The target was a STAS domain-containing protein from Pseudomonadota: MAIKITEQSDTLTHISIADEMTIYTVLEQKNELLAQLKPGQQLQLDLSAVPEIDSAGMQLLIHLKKKAKQLDNEFSLTNHSQTVVEVIGLFNLTSFFGDPIVITADRSAS

The starting binder was an antibody Fv: VH: EVKLQESGAELVKPGASVKLSCKASGYIAPLQLSDWVKQRPGQGLEWIGNIVSLIDIVNYNEKFKNKATLTVDTSSSTAYMQLSSLTSDDSAVYYCARRNLSGSPRRRFVLEFWGQGTSVTVSS VL: DIVMTQSQKFMSTSVGDRVSITCKASQNINNYLSWYQQKPGKSPKPLIYWASNRNTGVPDRFTGSRSGTDFTLTISNVQSEDLADYFCEQLYQYPFTFGAGTKLELK

Predicted structure:
């Protein structure tokens, strides 16, 4: 459980997630992240340190995006790790989230 | 292990529609990708499209977007494909397929689980 | 759309031989390539994922490799049960696309 609030003001909360986002982690992450969705404000998640994401982790991100819309919260994802980019691409959810994704790793890993 | 059971063979007339089904059993996460693949007799494989459960995003191969309609019933773990305005070019075996979303990260990039195929024959 | 070219429609071989089936992508697809085996009347069976990883239960004689946009499925010590159609697929971007297939035959 390694979410870290890296910036917080009356209008913005910036969080770094430094853990996997999987079936083993999402229940605790959901509770912590939902507490940070404040009506009319902004929540940014830095995903640069997420080493793995499964379908449960994607489901959590989808849930947060939908909940943010209900609260008029400006929810965004930033600095996606390569694994997060791959899974978003597999589900074809780039447009659903609406955040810019910079493809920085063109080399394959084996 | 995920198992995929497709509906039975179809013999249909030109201009008709048919709705194929693919029921999944085994461990089923709510967020799933359900893919459909066409194979004409003696021919290669063509990716028709897939559907993302929970959020109803459908991704079509452009060749099939006016031919196929993909839906899913999450409560029964069943994917459907309706083929419309059938012609002889639509005579084929249709497969449903899925990825392993619970294994190694790289295994999600292969169609690991396949149905047995549904033969559709469009006769004059 | 990304075109996956399997230039060899047919390949003749003998039991015990080493064969290489090729697949070329029309653009860089990194390692988002899979290989499938299909026998007559059967569903495709996954062999290789991520360009070079054998799927569960696939014998060691099947090897996948990549050089740039050129992908190769190598079958060492071909067995009679390896006589089948082989397809590559890219999963780099939508729409996903297959190669046209390569039929491996005796002689």
């Amino acid at each position: 459980m390694a979410i870290k609030i890296t910036e917080q003001s009356d209008t913005l909360t910036h969080i770094s997630i430094a853990d996997e986002m999987t079936i083993y982690t999402v229940l605790e992450q959901k509770n912590e992240l939902l507490a940070q969705l404040k009506p009319g404000q902004q929540l940014q998640l830095d995903l640069s340190a997420v080493p793995e994401i499964d379908s449960a982790g994607m489901q959590l991100l989808i849930h947060l995006k939908k909940k943010a819309k209900q609260l008029d919260n400006e929810f965004s994802l930033t600095n996606h790790s390569q694994t997060v980019v791959e899974v978003i691409g597999l589900f074809n959810l780039t447009s659903f989230f609406g955040d810019p994704i910079v493809i920085t790793a063109d080399r394959s890993a084996s | 292990e995920v198992k995929l059971q497709e509906s039975g063979a179809e013999l249909v007339k030109p201009g008709a529609s048919v709705k194929l089904s693919c029921k999944a059993s085994g461990y089923i996460a709510p967020l799933q990708l359900s893919d459909w693949v066409k194979q004409r007799p003696g021919q290669g494989l063509e990716w028709i499209g897939n559907i993302v459960s929970l959020i109803d995003i459908v991704n079509y191969n452009e060749k099939f977007k006016n031919k196929a309609t993909l839906t899913v019933d999450t409560s029964s773990s069943t994917a459907y494909m309706q083929l419309s305005s059938l012609t002889s070019d639509d005579s084929a075996v249709y497969y449903c397929a899925r990825r392993n979303l619970s294994g190694s990260p790289r295994r999600r990039f292969v169609l690991e689980f396949w149905g047995q195929g549904t033969s559709v024959t469009v006769s004059s | 759309d990304i075109v996956m070219t399997q230039s060899q429609k047919f390949m003749s071989t003998s039991v015990g031989d080493r064969v290489s089936i090729t697949c070329k992508a029309s653009q860089n697809i990194n390692n988002y390539l899979s290989w499938y085996q299909q026998k007559p009347g059967k569903s495709p069976k996954p062999l290789i994922y991520w360009a070079s990883n054998r799927n569960t239960g696939v014998p060691d004689r099947f090897t996948g490799s990549r050089s740039g946009t050129d992908f190769t499925l190598t079958i060492s010590n071909v067995q009679s049960e390896d006589l089948a159609d082989y397809f590559c697929e890219q999963l780099y971007q939508y729409p996903f696309t297959f190669g046209a297939g390569t039929k491996l035959e005796l002689k």

The site was largely helical. Its hydrophobic patch, including Ile62, Leu90 and Phe91, was bordered by polar Ser55, Gln59 and Asn92 and acidic Glu52 and Glu86. Binder residues carry the label VH or VL, and unlabelled residues belong to the target. Numbering is sequential along each chain, not by an antibody scheme.

All structures and binding outcomes here were computed, and none was measured. Each variant was compared with the parent sequence it came from, the best design up to that point.

## Variant 1

VH L54Y replaced a CDR-H2 leucine that rested against Gln59. With the mutation in place, predicted binding rose. The tyrosine kept Gln59 and also reached Ile62, so its larger ring probably covered more of the hydrophobic patch. This variant became the parent sequence.

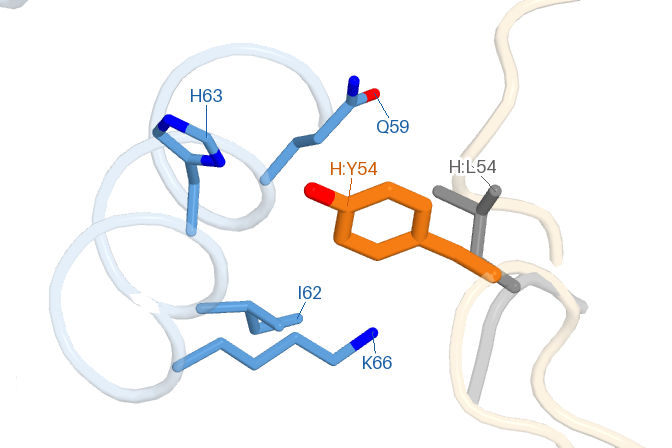
VH L54Y with Gln59, Ile62, His63 and Lys66, showing the old side chain in gray, the new in orange and target residues in blue. Here and below, any dashes link polar atoms that lie close in one sampled model; the description keeps to bonds found in a majority of the models.

## Variant 2

VH R108K changed a CDR-H3 arginine that formed a salt bridge with Glu52, hydrogen-bonded to Thr83 and the Ile53 backbone, and lay against Val87 and Leu90. In the model, the variant seemed to bind about as strongly as the parent sequence, which was retained. Lysine kept only the salt bridge and added contact with Asp54, suggesting that charge mattered most.

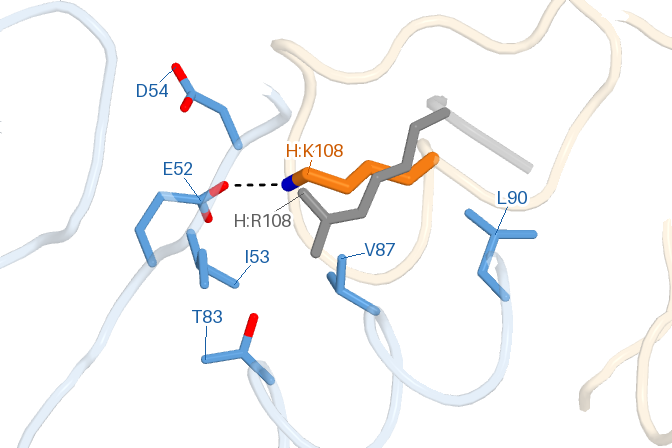
VH R108K with Glu52, Ile53, Asp54, Thr83, Val87 and Leu90.

## Variant 3

VH A29L enlarged a CDR-H1 alanine that grazed Ser55. The variant was predicted to engage the target about as strongly as the parent sequence did, and was set aside. Leucine met Ser55 and Ala56, and the VH Leu31 backbone bonded to Gln59, but VH Arg108 left Val87 and Leu90, perhaps cancelling the gain.

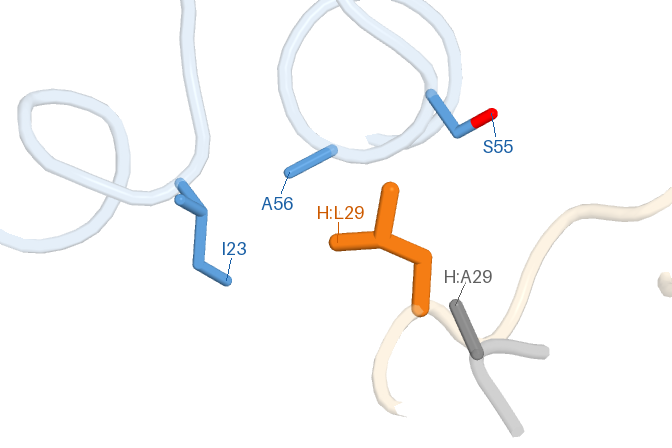
VH A29L with Ile23, Ser55 and Ala56.

## Variant 4

VH Y27W exchanged a CDR-H1 tyrosine that just reached Ile23. In predicted binding, the variant was essentially unchanged, and it was not kept. Tryptophan found no lasting contact, consistent with a peripheral position.

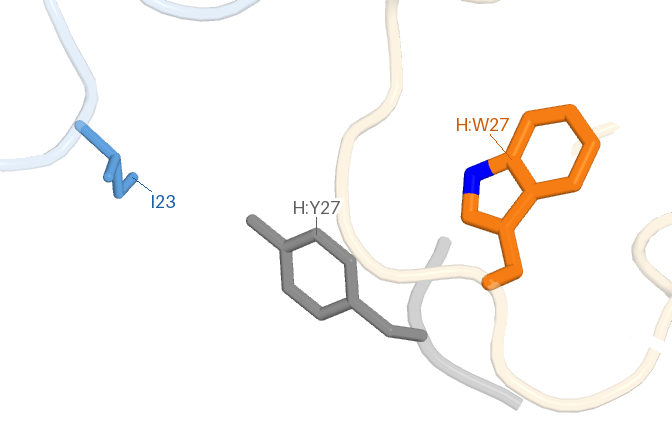
VH Y27W with Ile23.

## Variant 5

VH P105A removed a CDR-H3 proline that brushed Glu52. According to the structural model, the mutation increased binding. Alanine touched Glu52 just as lightly, but VH Leu101 gained a backbone-to-backbone hydrogen bond with Ser55 and VL Trp50 met Glu86, while VH Ile57 left target Phe96. Removing the proline ring may have let the loop settle more favorably. This variant became the parent sequence.

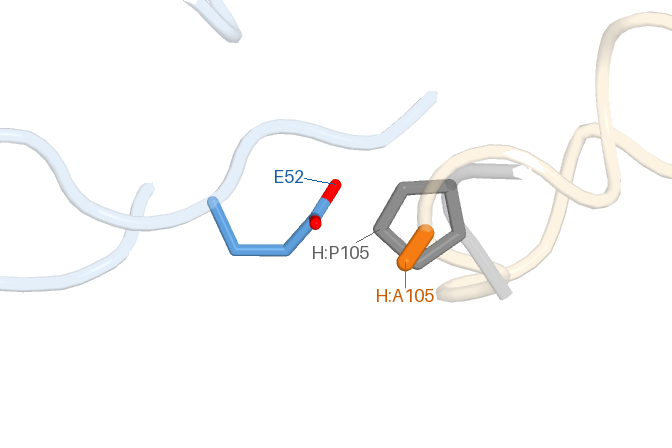
VH P105A with Glu52.

## Variant 6

VH G103R replaced a CDR-H3 glycine that skimmed Asp54. With arginine in place, computed binding stayed about level, and the parent sequence stood. The new side chain only brushed Glu52 and formed no salt bridge, which may be why its charge added little.

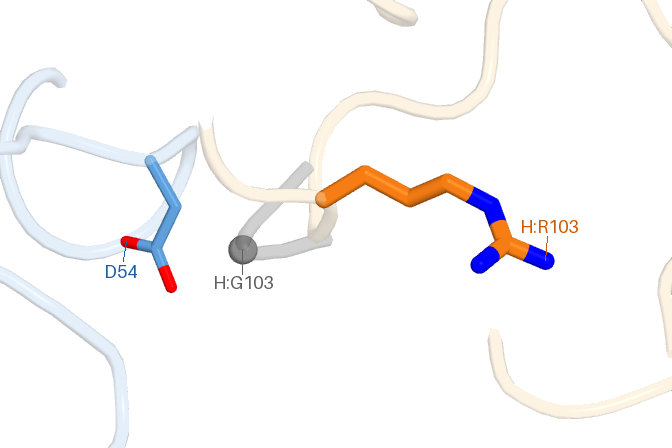
VH G103R with Asp54.

## Variant 7

VH F109Y added a hydroxyl to a CDR-H3 ring lying against Glu86 and Leu90. The modelled variant appeared to bind less strongly than the parent sequence and was dropped. Tyrosine kept Leu90 and hydrogen-bonded to the Glu86 backbone, but Glu86 lost its salt bridge with VH Arg106 and its contact with VL Trp50. The bond between VH Leu101 and Ser55 also disappeared. These losses apparently outweighed the new contacts.

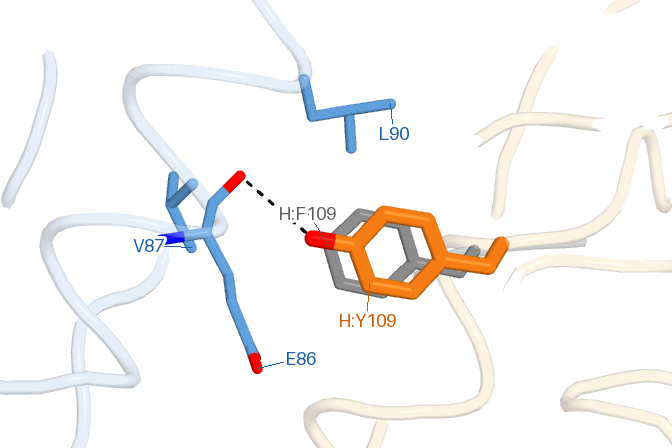
VH F109Y with Glu86, Val87 and Leu90.

## Variant 8

VH R108N put a short, neutral amide in place of the arginine that held Glu52, Ile53, Val87 and Leu90. The variant was predicted to engage the target less strongly than the parent sequence did, and was discarded. Asparagine touched only Leu90, and VH Arg106 also lost its bridge to Glu86. The contrast with lysine suggested a need for a long, positive side chain.

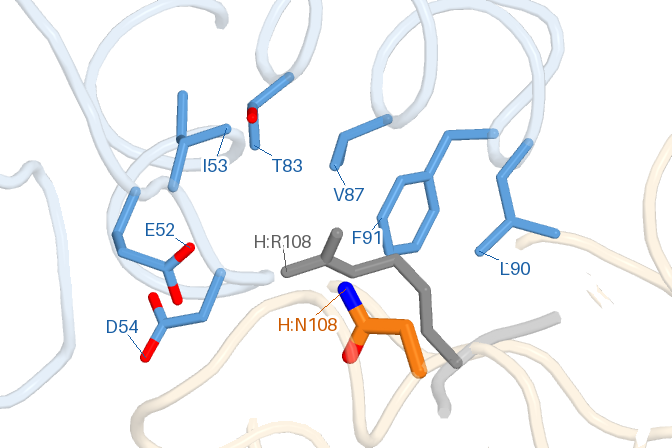
VH R108N with Glu52, Ile53, Val87, Leu90 and their neighbors.

## Variant 9

VH I55Q+L101Y changed a CDR-H2 isoleucine touching Ile62 and Leu93, and a CDR-H3 leucine touching Ser55 and Phe91. Predicted binding was severely impaired, and neither mutation was kept. Glutamine retained Ile62 and hydrogen-bonded to Lys66 but lost Leu93. Tyrosine retained Phe91 but lost Ser55, backbone bond included, and the bridge from VH Arg108 to Glu52 broke. A poorer fit over the patch was plausible, though neither mutation could be singled out.

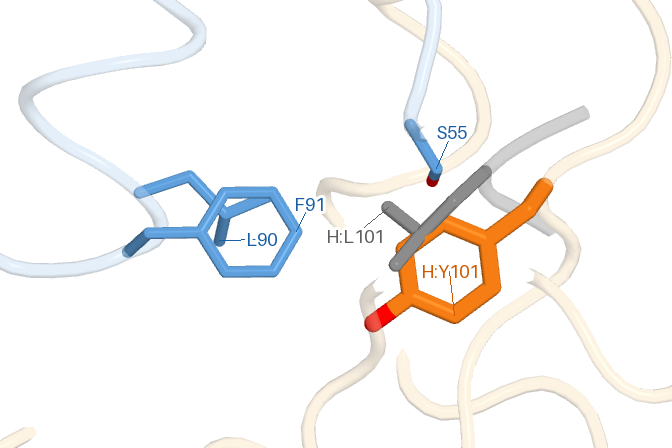
VH L101Y with Ser55, Leu90 and Phe91.

## Variant 10

VH R108A + VL L91A truncated both the arginine paired with Glu52 and a CDR-L3 leucine without stable target contact. According to the model, the pair decreased binding, so it was left behind. VH Ala108 merely grazed Leu90, VL Ala91 stayed off the target, and VH Arg106 lost Glu86. The missing salt bridges were the likely cause, as with asparagine, although the VL mutation may have contributed.

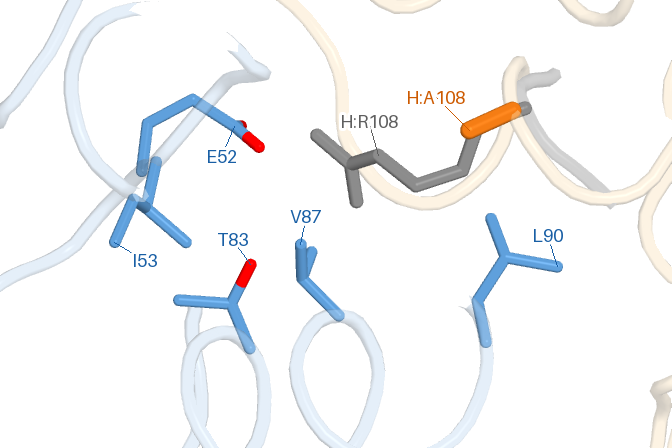
VH R108A with Glu52, Ile53, Thr83, Val87 and Leu90.

## Variant 11

VL Y32F+F96P altered a CDR-L1 tyrosine that brushed Gln82 and Glu86, and a CDR-L3 phenylalanine resting on Leu90. With both in place, predicted binding held roughly level, and the parent sequence remained. VL Phe32 settled against Glu86, perhaps offsetting several losses, including the contacts of VL Phe96 and VH Arg99 with Leu90.

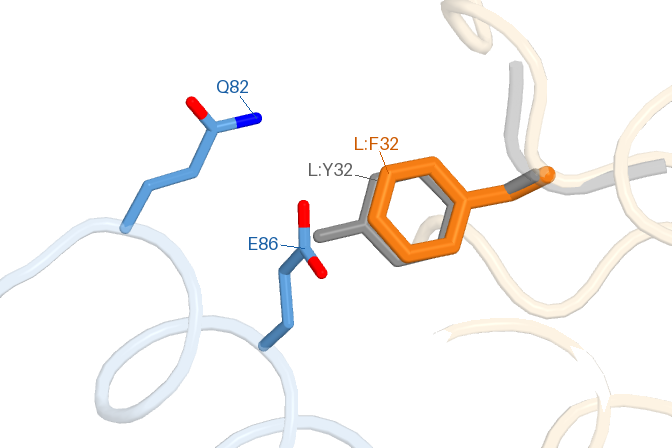
VL Y32F with Gln82 and Glu86.

## Variant 12

VH S104D replaced a CDR-H3 serine lightly touching Glu52. In the model, the variant seemed to bind less strongly than the parent sequence, and it was not adopted. Aspartate made no stable contact, VH Leu101 lost its bond to Ser55, and Glu86 traded VL Trp50 for a hydrogen bond with VL Tyr32. Repulsion from Glu52 may have shifted the loop.

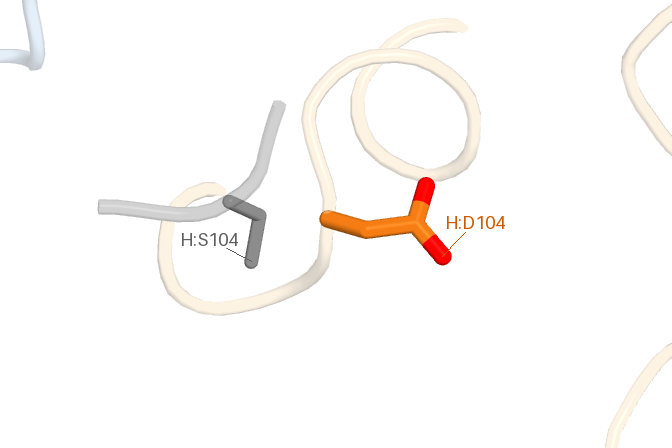
VH S104D, with no target residue near enough to be drawn.

## Variant 13

VH L31D introduced a charge where a CDR-H1 leucine nestled among Ser55, Met58, Gln59, Ile62 and Phe91. The variant was predicted to engage the target far less strongly than the parent sequence did, and was rejected. The model could not place it reliably, so its contacts were unknown. Stripping water from a carboxylate against this hydrophobic surface was probably too costly.

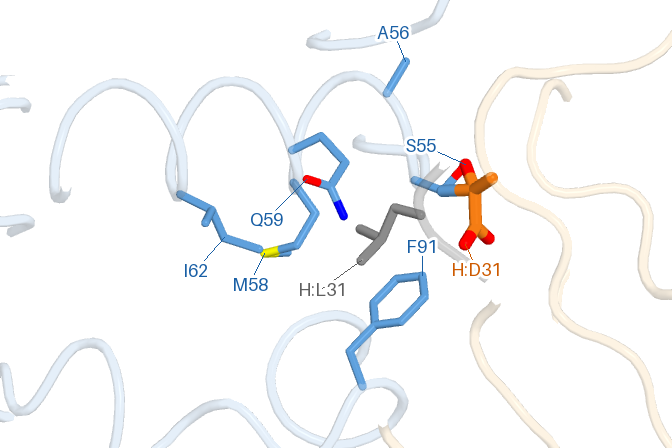
VH L31D with Ser55, Ala56, Met58, Gln59, Ile62 and Phe91.

## Variant 14

VH L31V+I57K shortened the same leucine and replaced a CDR-H2 isoleucine that grazed target Leu93 and Phe96. In predicted binding, the variant was improved, and it became the parent sequence. Valine lost Met58 but kept Gln59, Ile62 and Phe91, and its backbone hydrogen-bonded to Ser55. Lysine bonded to the Asn92 backbone, and VH Pro30 gained Ser55 and Ala56. Together these gains probably outweighed contacts lost by VH Val52, VH Ile55 and VH Leu101, but neither mutation was tested alone.

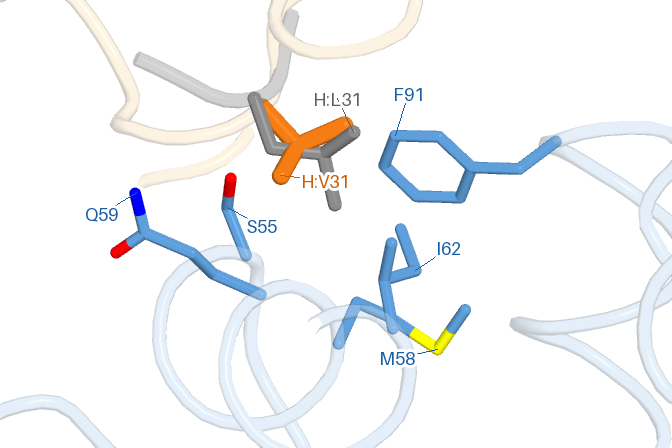
VH L31V with Ser55, Met58, Gln59, Ile62 and Phe91.

## Variant 15

VH L33R+R106K changed a CDR-H1 leucine covering Leu90 and Phe91, and the CDR-H3 arginine paired with Glu86. According to the model, the mutations greatly decreased binding, and they were dropped. No reliable bound arrangement emerged. Because lysine conserved the charge, arginine on the hydrophobic patch was the likelier cause, though the two effects were not separated.

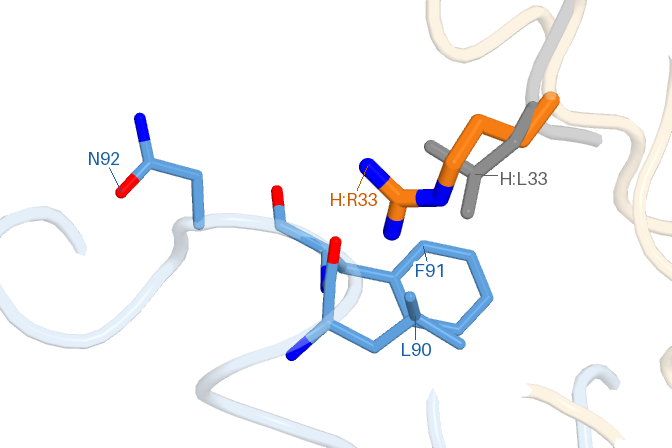
VH L33R, overlaid on the pose of the parent sequence, with Leu90, Phe91 and Asn92.

## Variant 16

VH F109H put a smaller, polar ring where phenylalanine met Glu86 and Leu90. With histidine in place, computed binding fell, and the parent sequence stood. Histidine kept only Leu90, VH Arg106 lost Glu86, and VH Arg108 left Val87 and Leu90. As with tyrosine, added polarity seemed to unsettle the neighboring salt bridge.

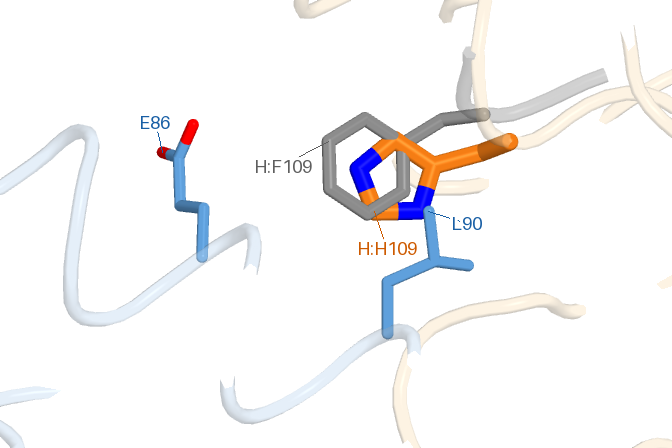
VH F109H with Glu86 and Leu90.

## Variant 17

VL F96E replaced the CDR-L3 phenylalanine on Leu90 with an acid. The modelled variant appeared to bind less strongly than the parent sequence and was not kept. Glutamate made no lasting contact, VL Tyr94 stopped packing against Leu90, and VL Trp50 left Glu86. Since proline had been tolerated here alongside VL Y32F, the charge may have mattered more than the missing ring.

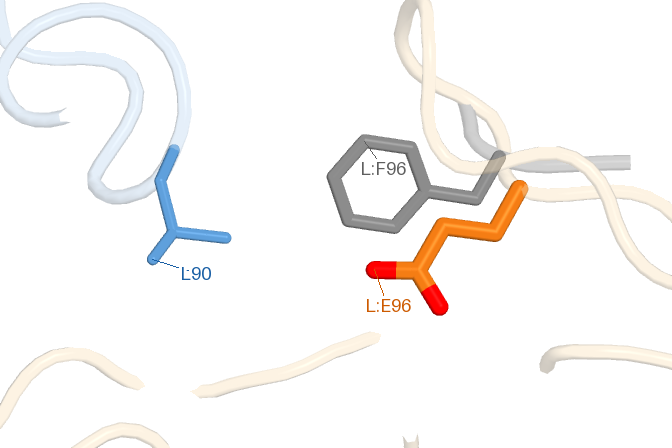
VL F96E with Leu90.

## The final design and the site's preferences

The best design was variant 14, carrying VH L31V+L54Y+I57K+P105A: VH: EVKLQESGAELVKPGASVKLSCKASGYIAPVQLSDWVKQRPGQGLEWIGNIVSYIDKVNYNEKFKNKATLTVDTSSSTAYMQLSSLTSDDSAVYYCARRNLSGSARRRFVLEFWGQGTSVTVSS VL: DIVMTQSQKFMSTSVGDRVSITCKASQNINNYLSWYQQKPGKSPKPLIYWASNRNTGVPDRFTGSRSGTDFTLTISNVQSEDLADYFCEQLYQYPFTFGAGTKLELK

It was predicted to bind far better than the starting Fv, and its interface was modelled with confidence.

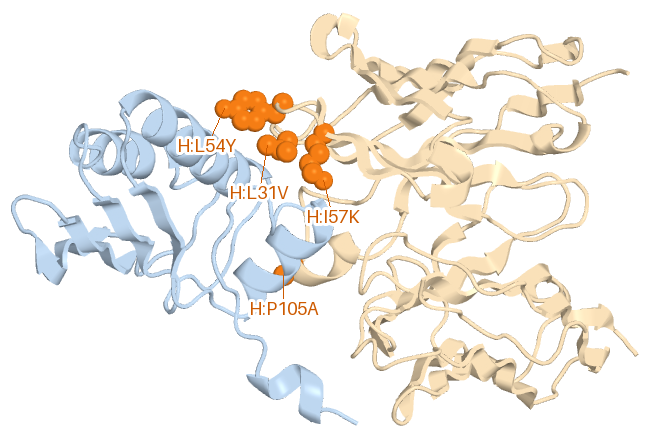
The final complex, with the target pale blue, the binder pale orange and the mutated side chains as orange spheres.

The predictions favored nonpolar cover for Ile62, Leu90 and Phe91: aliphatic side chains at VH 31, 33 and 101, tyrosine over leucine at VH 54, and phenylalanine at VH 109. Around that patch they favored long, positive side chains, with arginine or lysine at VH 108 for Glu52 and arginine at VH 106 for Glu86. Alanine was preferred to proline at VH 105, and the best design reached the Asn92 backbone through VH Lys57. Support for VH 33, 57, 101 and 106 was less direct, resting on contacts and paired mutations.

The predictions disfavored charge against the hydrophobic patch, more polar rings at VH 109, short neutral residues at VH 108 and an acid near Glu52. Extra bulk at the margins, at VH 27, 29 or 103, brought no predicted gain.